# Design review: a nanobody against a Fusobacteriia anti-sigma factor antagonist

This site on the anti-sigma factor antagonist from Fusobacteriia poses a problem of mixed chemistry. Its helices expose leucine, isoleucine, valine and phenylalanine beside serines and charged side chains. A binder has to cover the nonpolar surface while accommodating polar groups that would otherwise face water.

Target sequence: MKVSYSEDKKKKVTIVKIDGEVDVYTSISLKKELNKLLEDNKNRLLINLEKVSYMDSSGLGVLVAMLKKSRKEKGNLKITNLTESIRKIFELTRLNKFFEIFNTEAEGLKSFD

Starting nanobody (VHH): QVQLQESGGGLVQAGGSLRLSCAASGTFFRVIFQGWYRQAPGKERELVAGIIDIWIPLYADSVKGRFTISRDNAKNTVYLQMNSLKPEDTAVYYCAVTILKNVRRWGFKAYWGQGTQVTVSS

Modelled complex:
Amino acid sequence: MKVSYSEDKKKKVTIVKIDGEVDVYTSISLKKELNKLLEDNKNRLLINLEKVSYMDSSGLGVLVAMLKKSRKEKGNLKITNLTESIRKIFELTRLNKFFEIFNTEAEGLKSFD
Amino acid sequence: QVQLQESGGGLVQAGGSLRLSCAASGTFFRVIFQGWYRQAPGKERELVAGIIDIWIPLYADSVKGRFTISRDNAKNTVYLQMNSLKPEDTAVYYCAVTILKNVRRWGFKAYWGQGTQVTVSS
């Protein structure tokens, strides 16, 4: 699993692109990386899942934990570019109503004021 | 096959408390999400509270600070403690379990309880 970063400095949004599977092992690393962003006061997060075709409960748990933490610090965590398989999990659980989800990074960036 | 049985609903005055229980039985593996949902007349069923990875709770904004979800793994039972109830909490409450049905194809299936009525009078 690879994680890459970019920033929109005007909106103070950190874009996080995840490439690979998010499972019990890789979710540990992902949690560490996202926590470091929050420790650095990067609490406006846009997570691009375009290259994620598998996610288990550990991956979903990291996303929920980071959403809660970012909101507690007066930020937010938003999601873009769901693959079909990941979208089905969100729809079946109704987690798609819990996260703000966008088709593209551009749409997701627009949603941050 | 998975079977879910809700209990603990009923009529309560505003400000009161109820505890819902959801006992799971049957054969299921690779649980990815367990949740409590509610549906008021004429509205969509909405997620109220859930547990991811057996420990990570989440709550809808409308119930944060008032509701607590928990799990007893030994009894295979999920609970929803509902405090400071309001008339707008009136709904049929359903528990559900989402499992990974087909590991090789990433198929998912949700199993639902029959629902339990919660009525909060003013």
């Amino acid at each position: 699993m690879k994680v890459s970063y970019s920033e929109d400095k005007k909106k103070k949004v950190t874009i996080v692109k995840i490439d690979g599977e998010v499972d019990v092992y890789t979710s540990i690393s992902l949690k560490k990386e996202l926590n470091k962003l929050l420790e650095d006061n990067k609490n406006r997060l846009l997570i691009n899942l375009e290259k994620v075709s598998y996610m288990d409960s550990s991956g979903l748990g990291v996303l929920v934990a980071m959403l809660k933490k970012s909101r507690k610090e007066k930020g937010n965590l938003k999601i873009t570019n769901l693959t079909e398989s990941i979208r089905k999990i969100f729809e079946l659980t109704r987690l798609n109503k819990f996260f703000e989800i966008f088709n593209t990074e551009a749409e997701g960036l627009k949603s941050f004021d | 096959q998975v079977q879910l049985q809700e209990s603990g609903g009923g009529l309560v005055q505003a400000g009161g408390s109820l505890r819902l229980s959801c006992a799971a039985s049957g054969t299921f593996f690779r649980v990815i999400f367990q949740g409590w949902y509610r549906q008021a007349p004429g509205k969509e069923r909405e997620l109220v509270a859930g547990i991811i990875d057996i420990w990570i709770p989440l709550y809808a904004d409308s119930v944060k600070g008032r509701f607590t979800i928990s799990r007893d793994n030994a009894k295979n039972t999920v609970y929803l403690q509902m405090n400071s109830l309001k008339p707008e909490d009136t709904a049929v409450y359903y528990c559900a379990v989402t499992i990974l049905k087909n590991v090789r194809r990433w198929g998912f299936k949700a199993y639902w309880g029959q629902g339990t009525q919660v009525t909060v009078s003013s």

All structures and binding outcomes here are computed by a model, not measured. Numbering is sequential along each chain and follows no antibody scheme. Substitutions are always in the binder, and each mutant is compared with its parent, the best design so far.

## CDR2 and CDR3 on the helices and adjoining loop

The first mutant combines D53T and L58F in CDR2, where D53 touches target S57 and L58 lies against target V64, L95 and F98. It ranks far lower. The model finds no reliable pose, possibly because phenylalanine is too bulky for leucine's place.

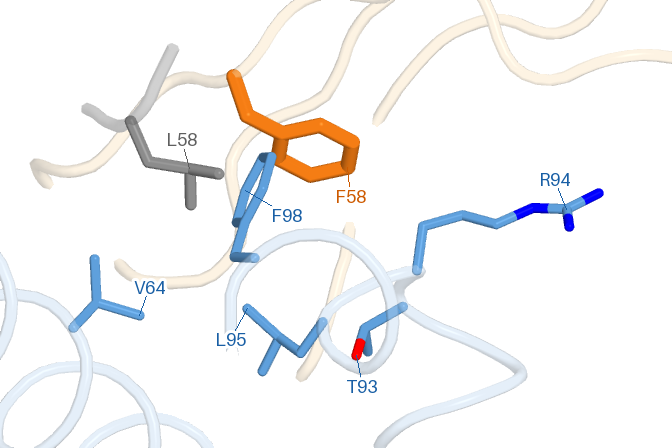
L58F near target V64, L95 and F98, with the old side chain gray, the new one orange and target residues blue. Throughout, dashed lines are the polar contacts of just the one model drawn; the discussion ignores those that don't recur across predictions.

W106D, F108D and A110S replace CDR3 residues that contact target Y54, I89 and L92, respectively. Predicted affinity is essentially unchanged, and the parent stays. D106 leaves the target, D108 still meets I89, S110 grazes L92, and binder L100 gains target D56. Neither aromatic ring seems essential.

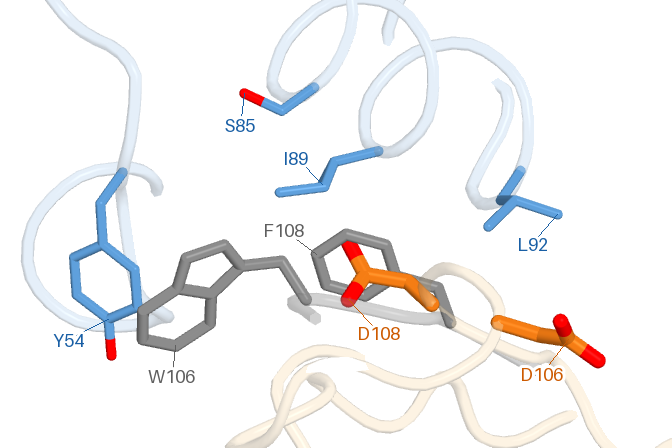
F108D and W106D beside target Y54, I89 and L92.

P57T alters a residue whose backbone hydrogen-bonds to target K68, while W106Q replaces the ring against target Y54. The modelled interface improves greatly, and this mutant becomes the parent. T57 keeps the bond, Q106 reaches target S53, Y54 and S85, and binder V103 also meets Y54. Glutamine may suit this polar edge, although neither substitution is tested alone.

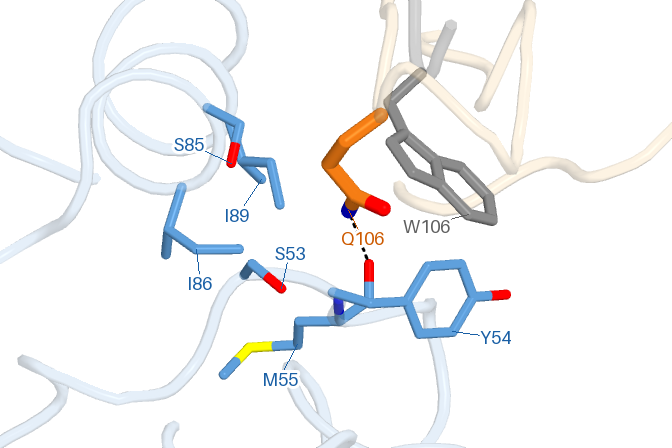
W106Q among target S53, Y54 and S85.

## Around the target's M55–S57 segment

I32Y, Y59T and F108Y come next. Binder I32 rests on target D56, S57 and I89, Y59 brushes target F98, and F108 also touches I89. The mutant ranks far lower. Both new tyrosines hydrogen-bond to the target's M55 backbone, while binder L100 loses target Y54. The bonds may not repay the cost of crowding two rings there.

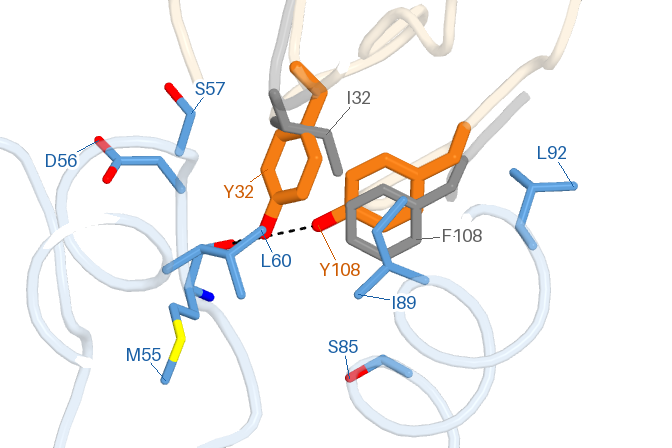
I32Y and F108Y around target M55, D56 and I89.

L58E and F108Y change the residues facing the target's V64/L95/F98 patch and I89, respectively. Predicted affinity falls sharply. No dependable pose emerges; burying a carboxylate on that nonpolar patch is a plausible cause.

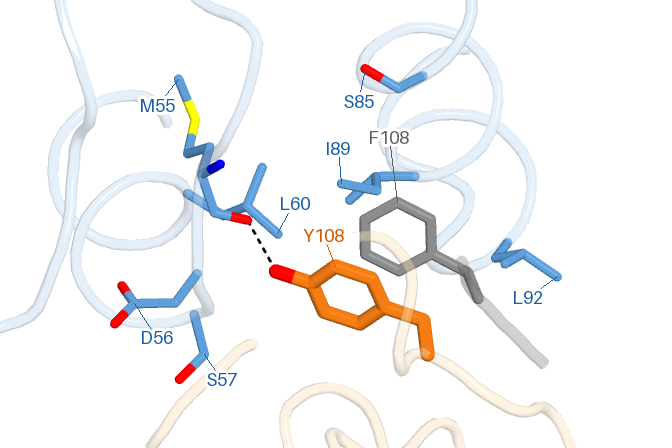
F108Y near target M55, I89 and L92.

I32S, D53V and I56V alter the I32 contacts with target D56, S57 and I89, the light touch of D53 on S57, and the I56 contacts with target G61 and V64. This mutant is expected to be a much weaker binder. V53 meets S57, but S32 only skims it, V56 retains just V64, and binder L58 and V103 lose target L95 and Y54. Reduced nonpolar coverage probably contributes.

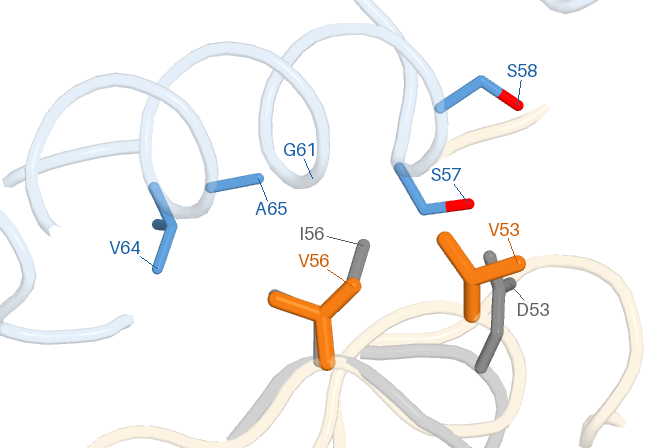
I56V and D53V facing target S57, G61 and V64.

In CDR3, V103P replaces a contact with target Y54, and R105D reverses a charge that has no stable partner on the target. The mutant ranks lower. Neither new residue holds a contact, so the cost could lie in leaving Y54, in loop shape or in charge.

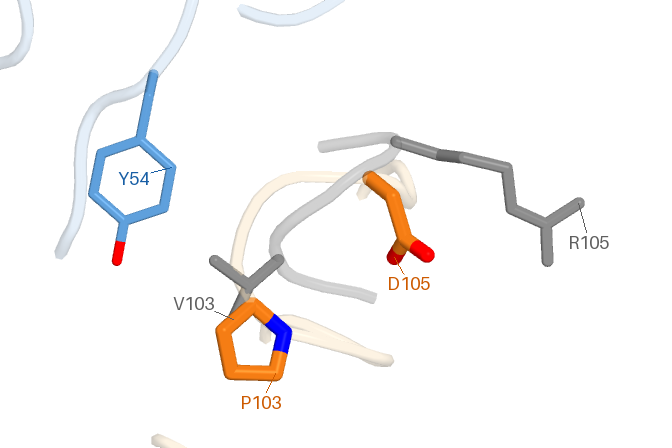
V103P and R105D with target Y54.

## CDR1 and CDR2 over the nonpolar face

I32M, F33R and T98S affect I32 at target D56, S57 and I89, F33 at target L60, T93 and L95, and T98 at T93. The modelled interface deteriorates badly. The binder cannot be placed with confidence, perhaps because arginine brings charge between the target's leucines.

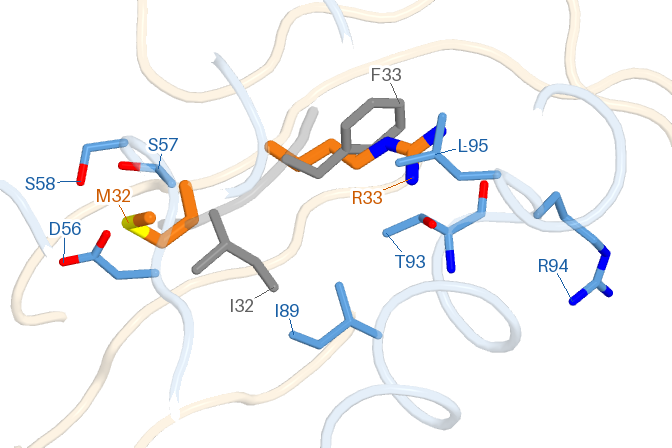
I32M and F33R, laid onto the parent's pose, near target S57, I89, T93 and L95.

V31L, I32V and I52G all surround target S57: V31 grazes it, I32 bridges it with D56 and I89, and I52 covers it along with target L60, G61 and V64. Predicted affinity is lower. The pose shifts, L31 disengages and G52 scarcely reaches S57. V32 gains a backbone hydrogen bond to S57 and binder R30 a salt bridge to target D56, but binder D53 nears that same negative charge, and contacts with target V64, K68 and R94 are lost. Removing the I52 side chain may unseat CDR2.

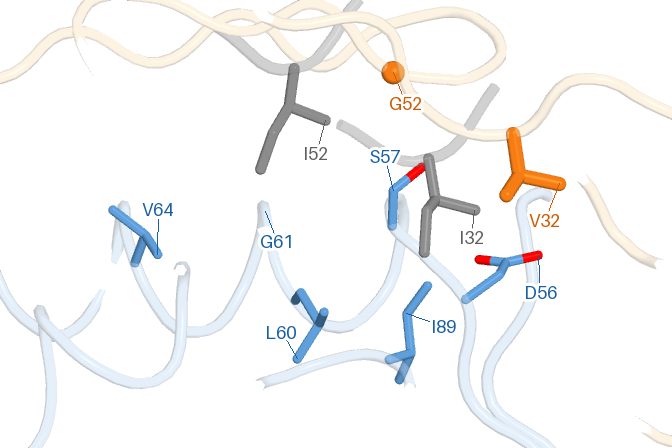
I32V and I52G beside target S57, L60, G61 and V64.

F33S, I56L and T57W change the ring on target L60, T93 and L95, the isoleucine on target G61 and V64, and the backbone partner of target K68. The mutant ranks far below the parent. With no credible pose to inspect, loss of the F33 ring is only a candidate explanation.

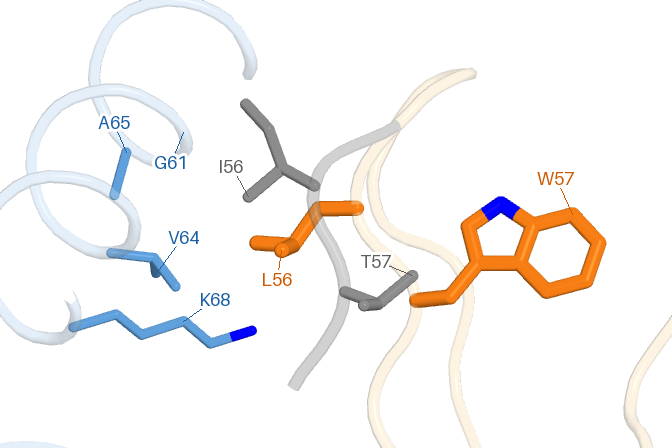
I56L and T57W near target G61, V64 and K68.

F33L, D53L and L58V revisit F33 on target L60, T93 and L95, D53 at the edge of target S57, and L58 on the V64/L95/F98 patch. Much weaker binding is predicted. L53 settles against S57, but L33 loses L60, V58 keeps only F98, and binder I52 loses target G61. Hydrophobicity without sufficient reach appears inadequate.

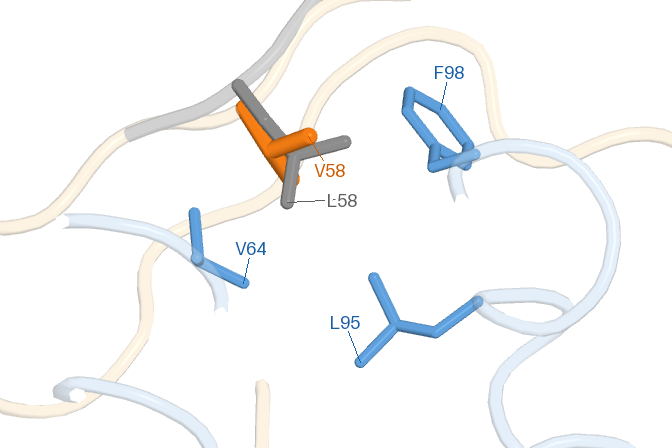
L58V opposite target V64, L95 and F98.

I32W, L58F and F108Y enlarge the side chains on the target's D56/S57/I89 cluster, V64/L95/F98 patch and I89, respectively. Predicted affinity is far lower. The pose is uncertain, and overpacking is a reasonable guess at why.

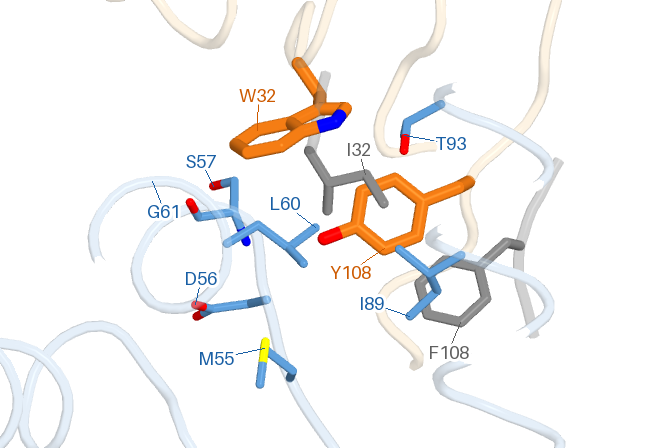
F108Y and I32W around target M55, S57, L60 and I89.

I32A, Y59F and L100M modify I32 on target D56, S57 and I89, Y59 at the fringe of target F98, and L100 on target Y54. The modelled interface deteriorates markedly. A32 only brushes S57, F59 stays peripheral, and M100 moves to D56. Despite gains that include a salt bridge from binder R30 to D56, binder F33 loses target T93 and L95, and binder Y37 loses its packing against T93. I32 may help position these residues.

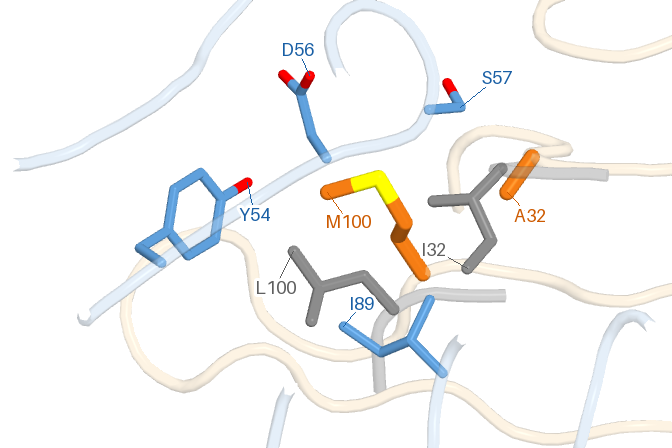
I32A and L100M with target Y54, D56, S57 and I89.

## CDR3 along the target's I89–L92 helix

T57I, T98V and F108Q replace residues contacting target K68, T93 and I89, respectively. The mutant ranks far lower. Yet I57 keeps the backbone bond, V98 adds target L92, and Q108 touches target K88 and I89 while hydrogen-bonding to the S85 backbone. These contacts do not explain the result.

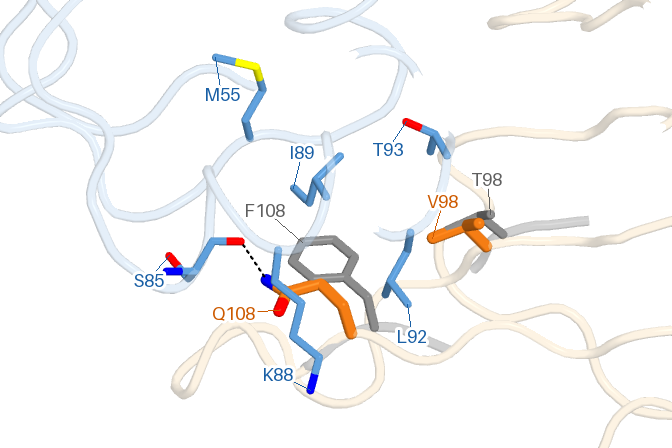
F108Q and T98V along target S85, K88, I89, L92 and T93.

D53N, V103P and F108A change a faint contact with target S57 and firmer ones with target Y54 and I89. Predicted affinity is higher, and all three carry forward. N53 hydrogen-bonds to S57, P103 and A108 touch the target only lightly, and binder L100 and A110 gain target D56 and L92. The neutral amide may help, as may the room left by the ring, but their effects cannot be separated.

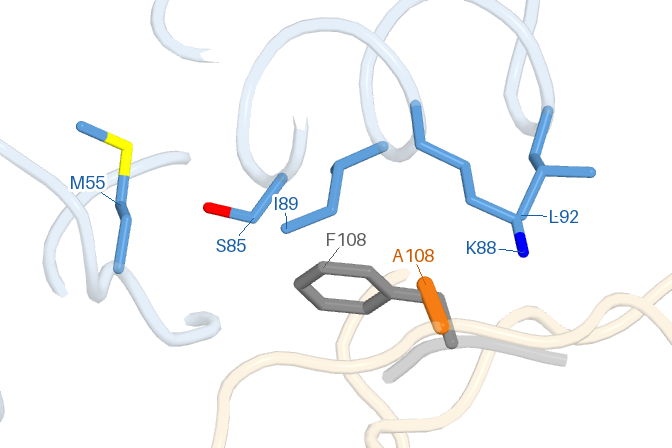
F108A beside target K88, I89 and L92.

Y59W, A108G and A110P follow. Y59 skims target F98, A108 skims target K88, I89 and L92, and A110 rests on L92. A much weaker binder is expected. W59 and G108 make only glancing contacts and P110 keeps L92, while binder T98 loses L92 and binder R45 gains a backbone hydrogen bond to target R94. These modest changes explain little; glycine and proline may disturb the CDR3 backbone.

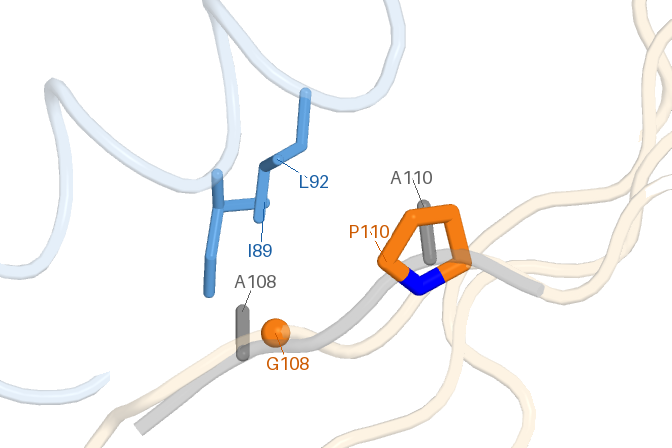
A108G and A110P next to target I89 and L92.

I54G, P103I and A110V replace a residue without lasting target contact, one grazing target Y54 and one lying on target L92. The mutant ranks higher and is kept. G54 remains free and I103 sits against Y54, although V110 only brushes L92 and binder T98 loses it. Better coverage of Y54 is a plausible contributor, but is not isolated.

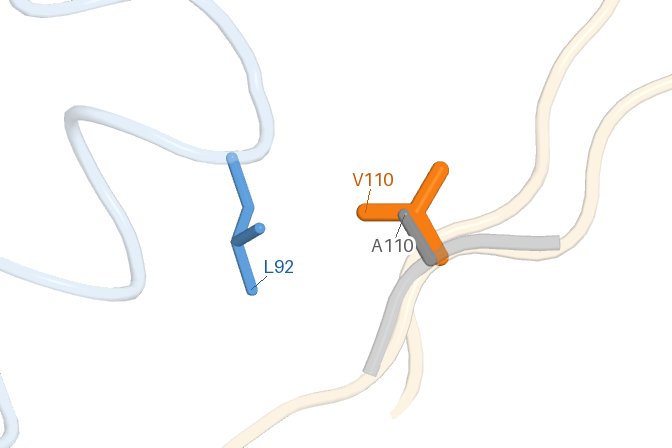
A110V with target L92.

## The whole interface

This last mutant is the best design overall, ranking far above the start with a confidently predicted interface. It carries D53N, I54G, P57T, V103I, W106Q, F108A and A110V.

Final sequence: QVQLQESGGGLVQAGGSLRLSCAASGTFFRVIFQGWYRQAPGKERELVAGIINGWITLYADSVKGRFTISRDNAKNTVYLQMNSLKPEDTAVYYCAVTILKNIRRQGAKVYWGQGTQVTVSS

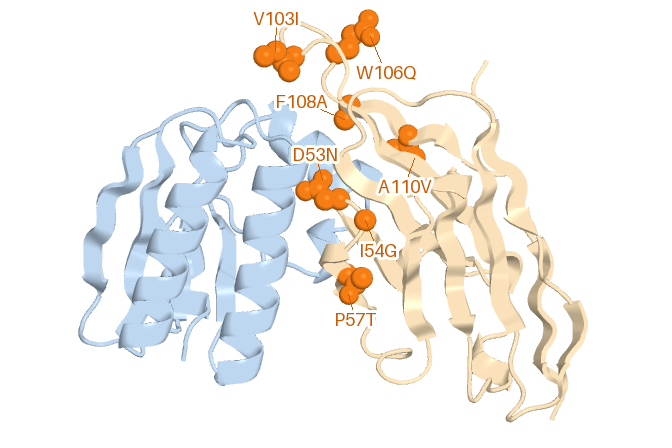
The final complex, with the target pale blue, the binder pale orange and side chains that differ from the start as orange spheres.

The predictions favor keeping a closely fitted hydrophobic core in the binder: I32 on target D56, S57, L60 and I89; aromatic F33 on target L60, T93 and L95; I52 and I56 over target G61 and V64; and L58 on target V64, L95 and F98. Framework Y37 and L47, never varied, cover target R94, and Y37 also hydrogen-bonds to the backbone of target T93, a residue that binder T98 touches.

Around that core, the favored design has a neutral amide at binder position 53 for target S57, a backbone bond from position 57 to target K68, and aliphatic side chains at 100 and 103 against target Y54. Binder positions 106 and 108 do not appear to need aromatic rings.

The predictions disfavor shrinking, enlarging or charging the core residues, even when new hydrogen bonds or salt bridges appear. Because every mutant combines substitutions, these preferences for individual positions remain inferences.